# Fitting a minibinder to a response regulator

How can a small protein cover a surface that is both oily and charged? This site, on a response regulator from Methanoregulaceae, mixes phenylalanines and prolines with a cluster of acidic and basic side chains. Burying nonpolar groups releases water favorably, whereas burying charges costs energy unless they find partners.

Target, possibly one domain of the protein: MALILIVEDNETIADSLSFFVKNFARYNTLVANSAEVAYDTLRKGVIPDLIILDIRLPGMDGIDFLSKIHRDTRLKKIKVIIHSSLPVDKVREDLEKRNIFIHHILEKPSSPGDLIATIQEALKENRKE

Starting binder: MSVAQQLARARSPQEIGRIAERAVAEAVRRGDLRPIRRLQREVRRSGDFTPDNRIIALHALKWYLGLAETRARELAAQ

Backbone model:
């Protein structure tokens, strides 16, 4: 069963997203309310199959967080969905400056259904032998 | 038919989501989220809901309300 790490500082959003992912996609979830907590979780050996990331976080921003995990060979394979209030083009531009490509970027507001479908698509992207 | 009644009679989680989204969007357009908080209380108390529709409706409202409140705080901080 897949583990989804939700990186979101708004507790209301995080709680409802966790509910939808658990109940409609049937994955396990873990919530980190900051990028610092998320990164600490990863460093302690909790490696999710996918991260849902809000780019606009207080403290360490989401792009700095992505740079840190992109540099780590154990962590860079983790699938990422960005859920951002910034326009998709702006997010891609900022990531390109860091040589980071994220395939799945959803602009807020999105429906829970669209987000779940995106999670399922991202997890399906494993190559078959 | 009231928004709460629409939510209670919805035939799918997707329909619940659309009703919740429209309700919050209208509240945002009018600049007043208090009707959504009243709606949440109504959904919690109403006898018209199945357990599944109630919990889905509450989480859909929470989702869209949280997004709206976060956006408002981001704009105020700029």
């Amino acid at each position: 069963m897949a583990l989804i790490l939700i990186v979101e500082d708004n507790e209301t959003i995080a709680d409802s997203l966790s509910f939808f992912v658990k109940n409609f996609a049937r994955y396990n979830t873990l919530v980190a309310n900051s990028a610092e907590v998320a990164y600490d979780t990863l460093r302690k050996g909790v490696i999710p199959d996918l991260i849902i990331l809000d780019i606009r976080l207080p403290g360490m921003d989401g792009i700095d967080f992505l740079s840190k995990i992109h540099r780590d060979t154990r962590l860079k394979k983790i699938k990422v969905i960005i859920h951002s209030s910034l326009p998709v083009d702006k997010v891609r531009e900022d990531l390109e400056k860091r040589n980071i490509f994220i395939h799945h970027i959803l602009e807020k507001p999105s429906s829970p259904g669209d987000l779940i479908a995106t999670i399922q698509e991202a997890l399906k992207e494993n190559r078959k032998e | 038919m009231s928004v709460a009644q629409q939510l209670a009679r919805a035939r799918s989680p997707q329909e619940i989501g659309r009703i919740a989204e429209r309700a919050v969007a209208e509240a945002v357009r009018r600049g007043d989220l208090r009707p959504i908080r009243r709606l949440q209380r109504e959904v919690r108390r109403s006898g018209d809901f199945t357990p599944d529709n109630r919990i889905i409706a509450l989480h859909a409202l929470k989702w869209y309300l949280g997004l709206a409140e976060t956006r408002a705080r981001e704009l105020a901080a700029q």

All structures and outcomes here are computed, with nothing measured in a laboratory. Each mutant is made from the best design so far, called the template, and its edits are kept only if predicted binding improves.

## Trp63 to Phe

Q: Does Trp63 to Phe make the binder less sticky?

A: Yes, far less, in the prediction. Trp63, on the binder's fourth helix, nestles among target Ile13, Ser16, Leu17, His83, Pro112 and Leu115 and hydrogen-bonds to the Ser110 backbone. Phenylalanine is smaller and cannot donate that bond, which may be why the mutant has no reliable bound structure.

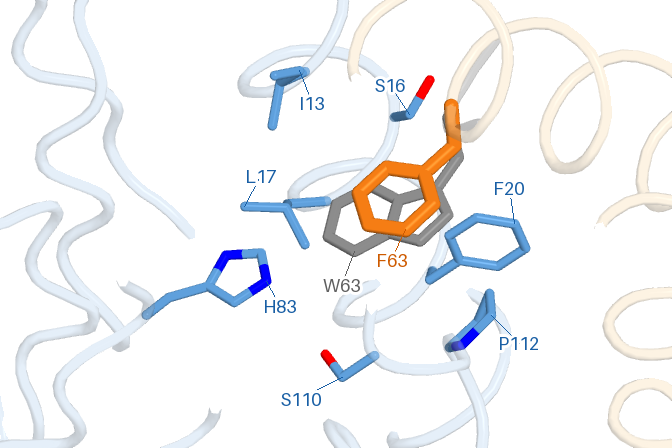
Trp63 to Phe near target Ile13, His83 and Ser110, with the old side chain gray, the new one orange and target residues blue. Dashes in these pictures mark polar contacts in a single prediction; the text goes by what most predictions agree on, which may be fewer bonds.

## Lys62 to Leu and Leu67 to Arg

Q: With Lys62 to Leu and Leu67 to Arg, is predicted binding up, down or flat?

A: Sharply down. On the same helix, Lys62 forms a salt bridge with target Asp15, and Leu67 rests against target Ile13, Lys108 and Pro109. The mutant's placement is uncertain; either removing the charge pair or putting charge into a nonpolar contact could be responsible.

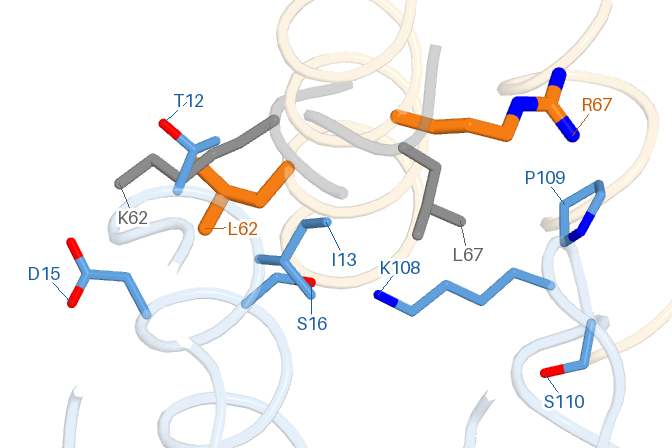
Lys62 to Leu and Leu67 to Arg near target Ile13, Asp15 and Lys108.

## Lys62 to Pro and Glu74 to Arg

Q: Do Lys62 to Pro and Glu74 to Arg give a stronger binder or a weaker one?

A: A much weaker one is predicted, with no dependable pose. Proline forfeits the bridge to target Asp15 and tends to break helices. Arginine reverses the charge where Glu74 meets target Arg56 and Ser85. This mutant cannot separate the two effects.

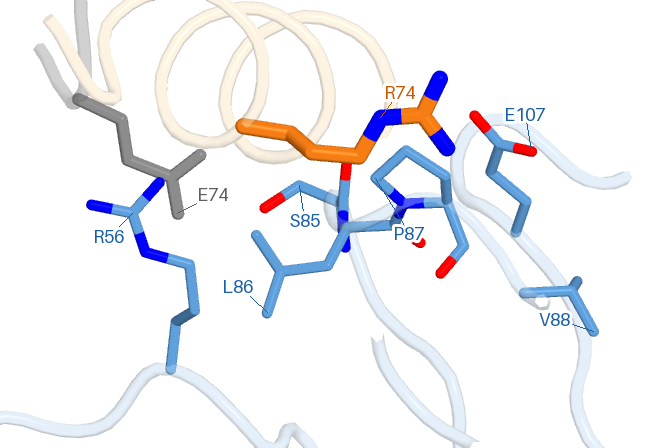
Glu74 to Arg, overlaid on the template's pose, near target Arg56 and Ser85.

## His59 to Asp

Q: Is His59 to Asp an upgrade or a downgrade?

A: A large predicted downgrade. His59, also on the fourth helix, lies against target Phe19 and Phe20. A short carboxylate probably suits those rings poorly, though there is no trustworthy mutant pose to inspect.

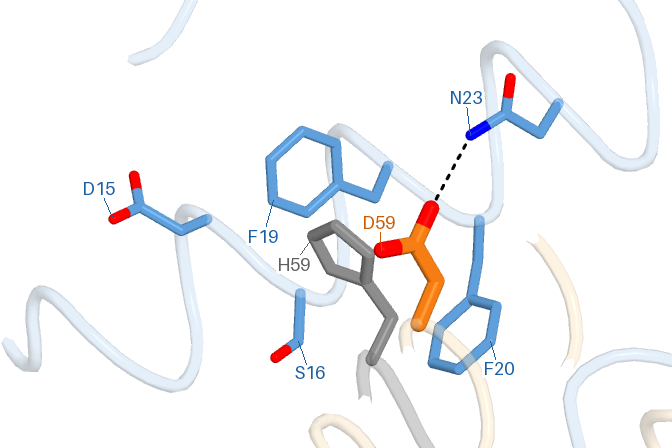
His59 to Asp near target Asp15, Phe19 and Phe20.

## Glu74 to Arg

Q: True or false: Glu74 to Arg alone weakens binding?

A: False; predicted binding is about equal. Arginine gives up the hydrogen bond to target Ser85 and approaches positive Lys108, but bridges to target Asp9 and Asp54 and bonds to the Arg56 backbone. These changes seem to cancel, making binder Pro62 the likely cause of the earlier loss.

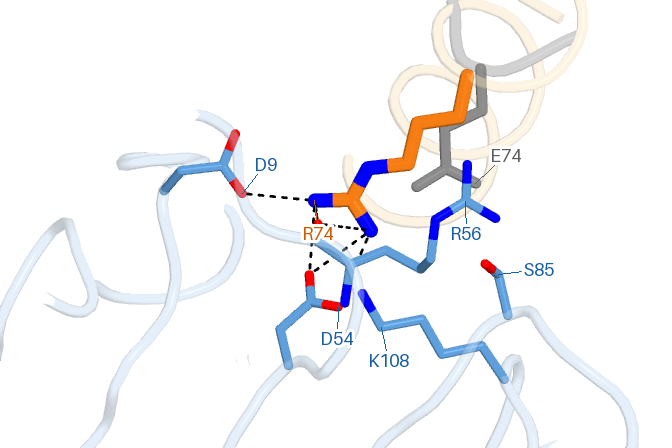
Glu74 to Arg near target Asp9, Asp54, Arg56 and Lys108.

## Ala60 to Phe

Q: Does the binder lose stickiness with Ala60 to Phe?

A: No, it is predicted to become far stickier. Ala60, on the fourth helix, only grazes target Phe20. The new ring presses against both Phe20 and Pro112, and binder Trp63 now reaches Phe20 too. Filling a nonpolar gap likely explains the gain. This mutant becomes the template.

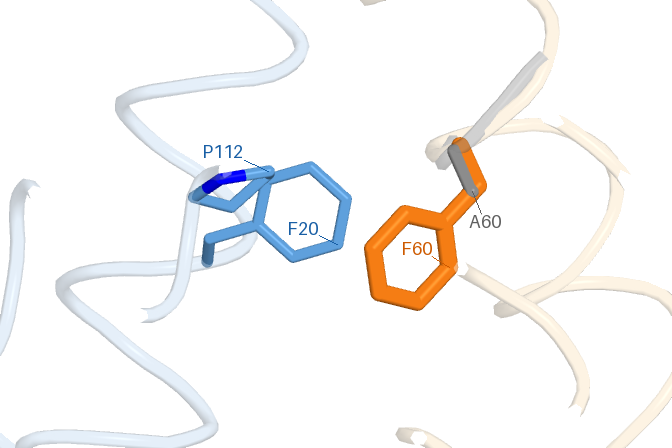
Ala60 to Phe beside target Phe20 and Pro112.

## Phe60 to Trp and Gly66 to Asp

Q: Do Phe60 to Trp and Gly66 to Asp send predicted binding up, down or nowhere?

A: Far down, leaving no convincing pose. Tryptophan may overfill the space beside target Phe20 and Pro112. Alternatively, aspartate may crowd target Asn10, Thr12 and Ile13, which tiny Gly66 just brushes.

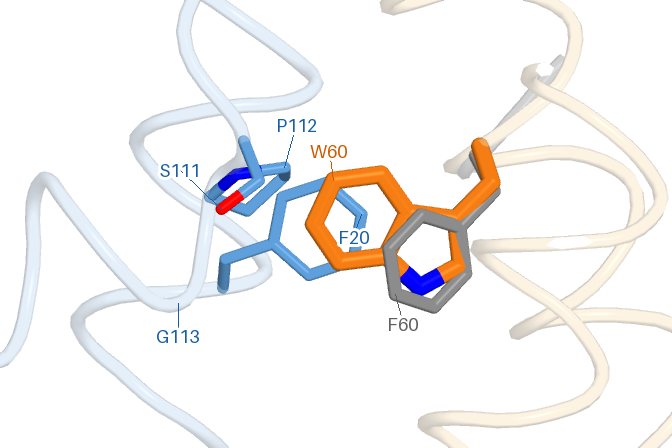
Phe60 to Trp, overlaid on the template's pose, near target Phe20 and Pro112.

## Thr70 to Glu

Q: Which describes Thr70 to Glu: stronger than the template, or weaker?

A: Stronger, by prediction. Thr70, further along the fourth helix, hydrogen-bonds to target Asn10. Glutamate instead touches target Ile13 and forms a salt bridge with Lys108, apparently outweighing repulsion from the target's nearby Glu8, Asp9 and Asp54. Glu70 joins the template.

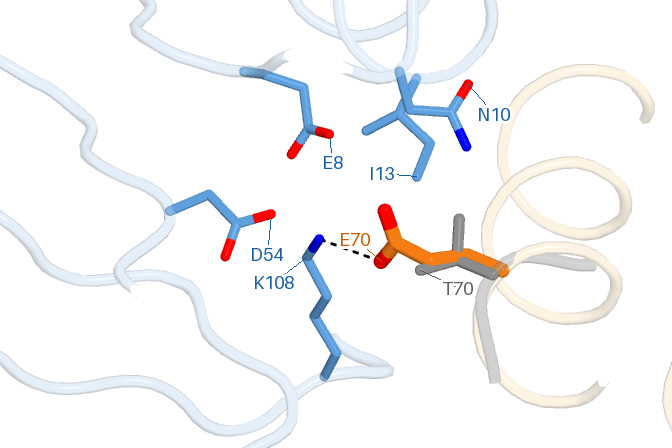
Thr70 to Glu near target Asn10, Asp54 and Lys108.

## His59 to Ser and Glu74 to Asp

Q: Is His59 to Ser with Glu74 to Asp an upgrade or a downgrade?

A: A predicted downgrade. Ser59 still touches target Phe19 and Phe20, while Asp74 bridges to target Arg56 but loses the bond to Ser85. Both side chains are shorter, so reduced reach at either position could matter.

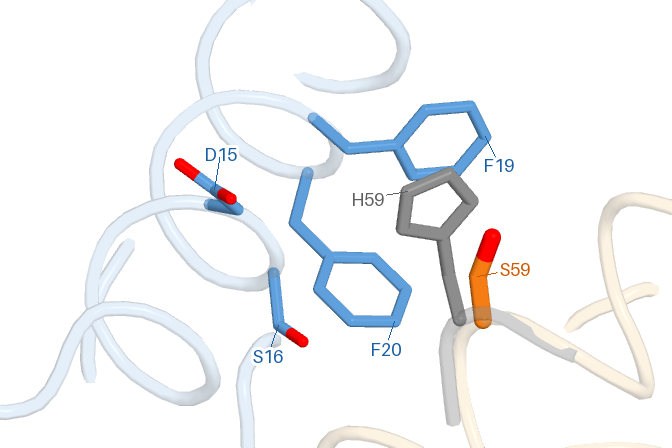
His59 to Ser near target Ser16, Phe19 and Phe20.

## Ile56 to Val

Q: True or false: with Ile56 to Val, the binder holds on less well?

A: False; modelled binding is about the same. Both side chains reach target Phe24 from the fourth helix, so isoleucine's extra carbon appears dispensable. The template keeps Ile56.

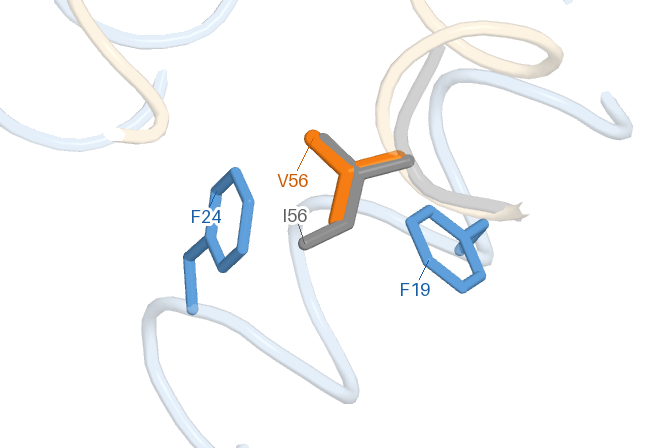
Ile56 to Val beside target Phe19 and Phe24.

## His59 to Phe

Q: Is the His59 to Phe mutant less sticky?

A: Yes, a steep loss is predicted, and the binder cannot be placed reliably. A ring alone seems insufficient beside target Phe19 and Phe20. Histidine's smaller size and polar nitrogens may suit a spot that also borders target Asp15 and Ser16.

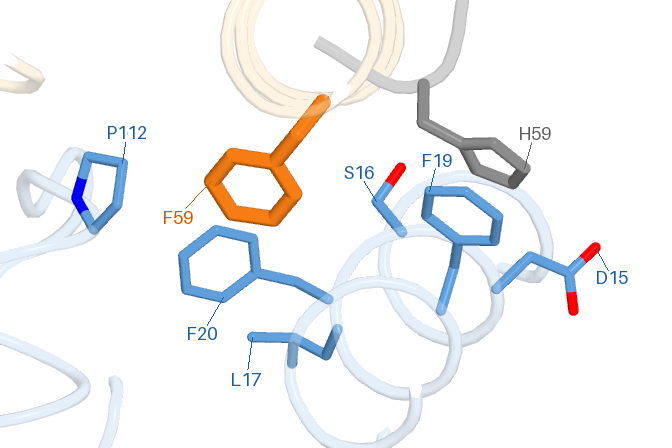
His59 to Phe near target Asp15, Ser16, Phe19 and Phe20.

## Phe60 to Tyr

Q: Up, down or flat: where does Phe60 to Tyr leave predicted binding?

A: Roughly flat. Either ring contacts target Phe20, Phe24 and Pro112, suggesting that the hydroxyl is tolerated but adds little. Phe60 stays.

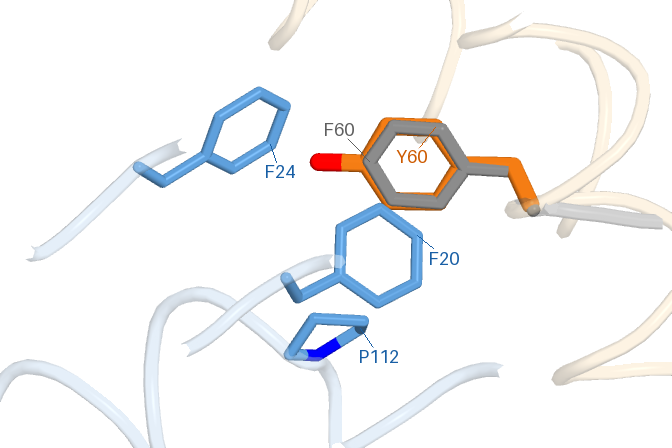
Phe60 to Tyr among target Phe20, Phe24 and Pro112.

## Lys62 to Arg and Leu67 to Val

Q: Is the binder stronger or weaker with Lys62 to Arg and Leu67 to Val?

A: Far weaker, as computed. Position 62 trades contact with target Thr12 and Ser16 for a bridge to Asp15, and Val67 keeps leucine's partners. Binder His59 even gains hydrogen bonds to target Ser16. The contacts do not explain this loss.

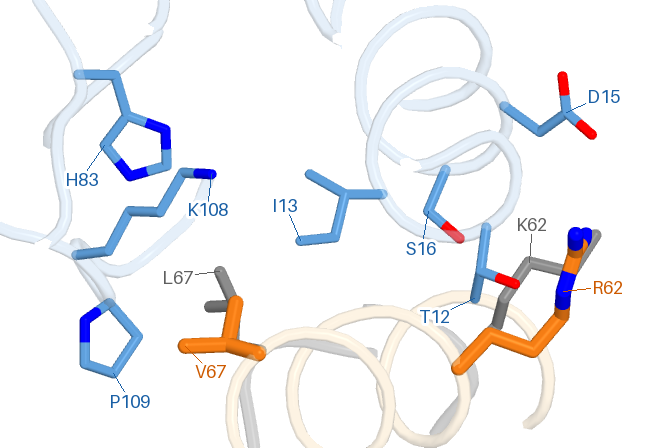
Lys62 to Arg and Leu67 to Val near target Ile13, Asp15 and Pro109.

## Pro13 to Trp and Trp63 to Tyr

Q: Upgrade or downgrade: Pro13 to Trp together with Trp63 to Tyr?

A: A predicted upgrade. On the binder's second helix, Trp13 keeps proline's contact with target Phe24 and adds Gly113. Tyr63 loses target Leu115 but retains the bond to Ser110, which phenylalanine could not donate. Elsewhere, binder His59 gains hydrogen bonds to target Ser16, and binder Glu70 leaves target Ile13. Neither edit can be credited alone, and both enter the template.

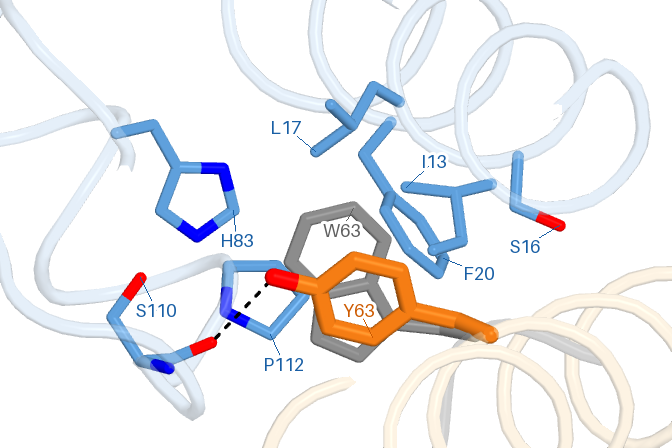
Trp63 to Tyr near target Leu17, His83, Ser110 and Pro112.

## Phe60 to Ala and Tyr64 to Leu

Q: True or false: Phe60 to Ala with Tyr64 to Leu falls short of the template?

A: True; it is predicted to bind far less well. Alanine gives up most contact with target Phe20, Phe24 and Pro112, and binder Tyr63 loses target Phe20 and its bond to Ser110. Extra contacts from binder Trp13 do not compensate. Position 64 only skims the target either way, so losing Phe60 is the likelier cause, consistent with its earlier gain.

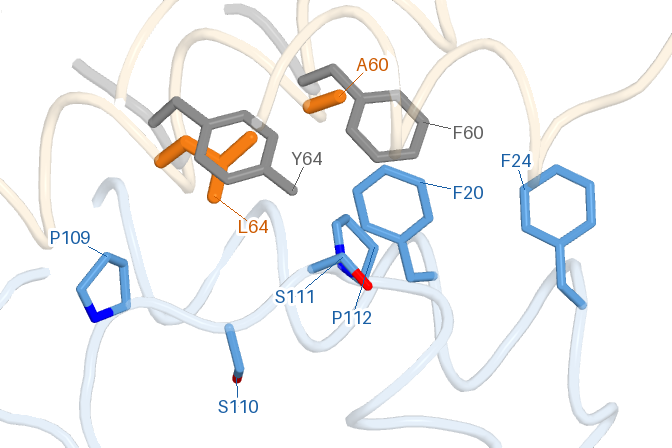
Phe60 to Ala and Tyr64 to Leu near target Phe20, Ser110 and Pro112.

## Thr50 to Ser

Q: Does Thr50 to Ser reduce stickiness?

A: No, it is expected to be about equally sticky. Neither residue makes lasting contact with the target from this binder loop. Binder Tyr63 loses touch with target His83 at no evident cost. Thr50 stays.

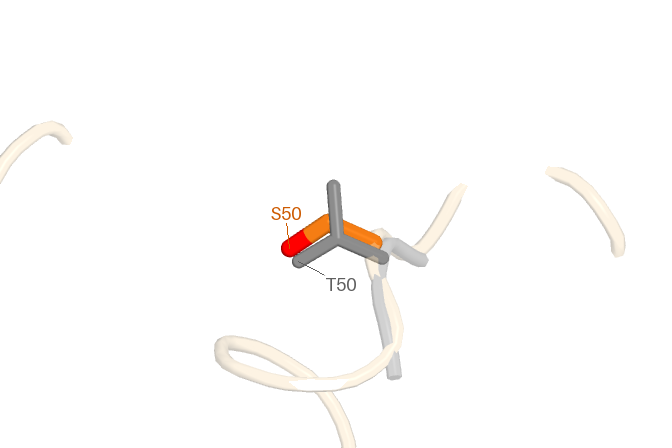
Thr50 to Ser, with no target residue close enough to draw.

## What this target wants

The best design combines Pro13 to Trp, Ala60 to Phe, Trp63 to Tyr and Thr70 to Glu. It is predicted to bind far better than the starting binder, through a confidently modelled interface.

Final binder: MSVAQQLARARSWQEIGRIAERAVAEAVRRGDLRPIRRLQREVRRSGDFTPDNRIIALHFLKYYLGLAEERARELAAQ

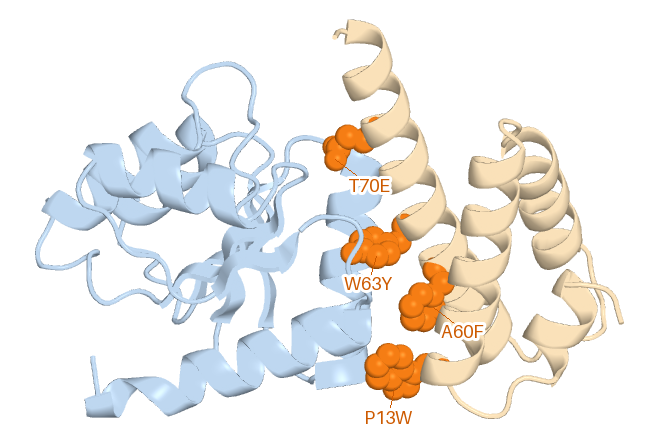
The final complex, with the target pale blue, the binder pale orange and side chains changed from the start as orange spheres.

The predictions favor a fourth helix with an aromatic center. Binder position 60 wants Phe or Tyr against target Phe20 and Pro112, and position 63 wants a ring that can donate a hydrogen bond to target Ser110, meaning Trp or Tyr. Around them, binder Ile55, Ile or Val at 56, and Trp13 from the second helix cover target Phe19 and Phe24. Histidine is the best residue tried at 59, and Leu67 covers target Ile13 and Pro109.

The favored charges come in pairs: binder Lys62, Glu70 and Glu74 with target Asp15, Lys108 and Arg56, respectively. Arginine is also tolerated at 74 in the starting design.

The predictions argue against Ala at 60, Phe at 63, Asp or Phe at 59, and probably Pro at 62. Other replacements at 62 and 67, along with Ser59, Trp60, Asp66 and Asp74, deserve caution, though each loses only as part of a pair.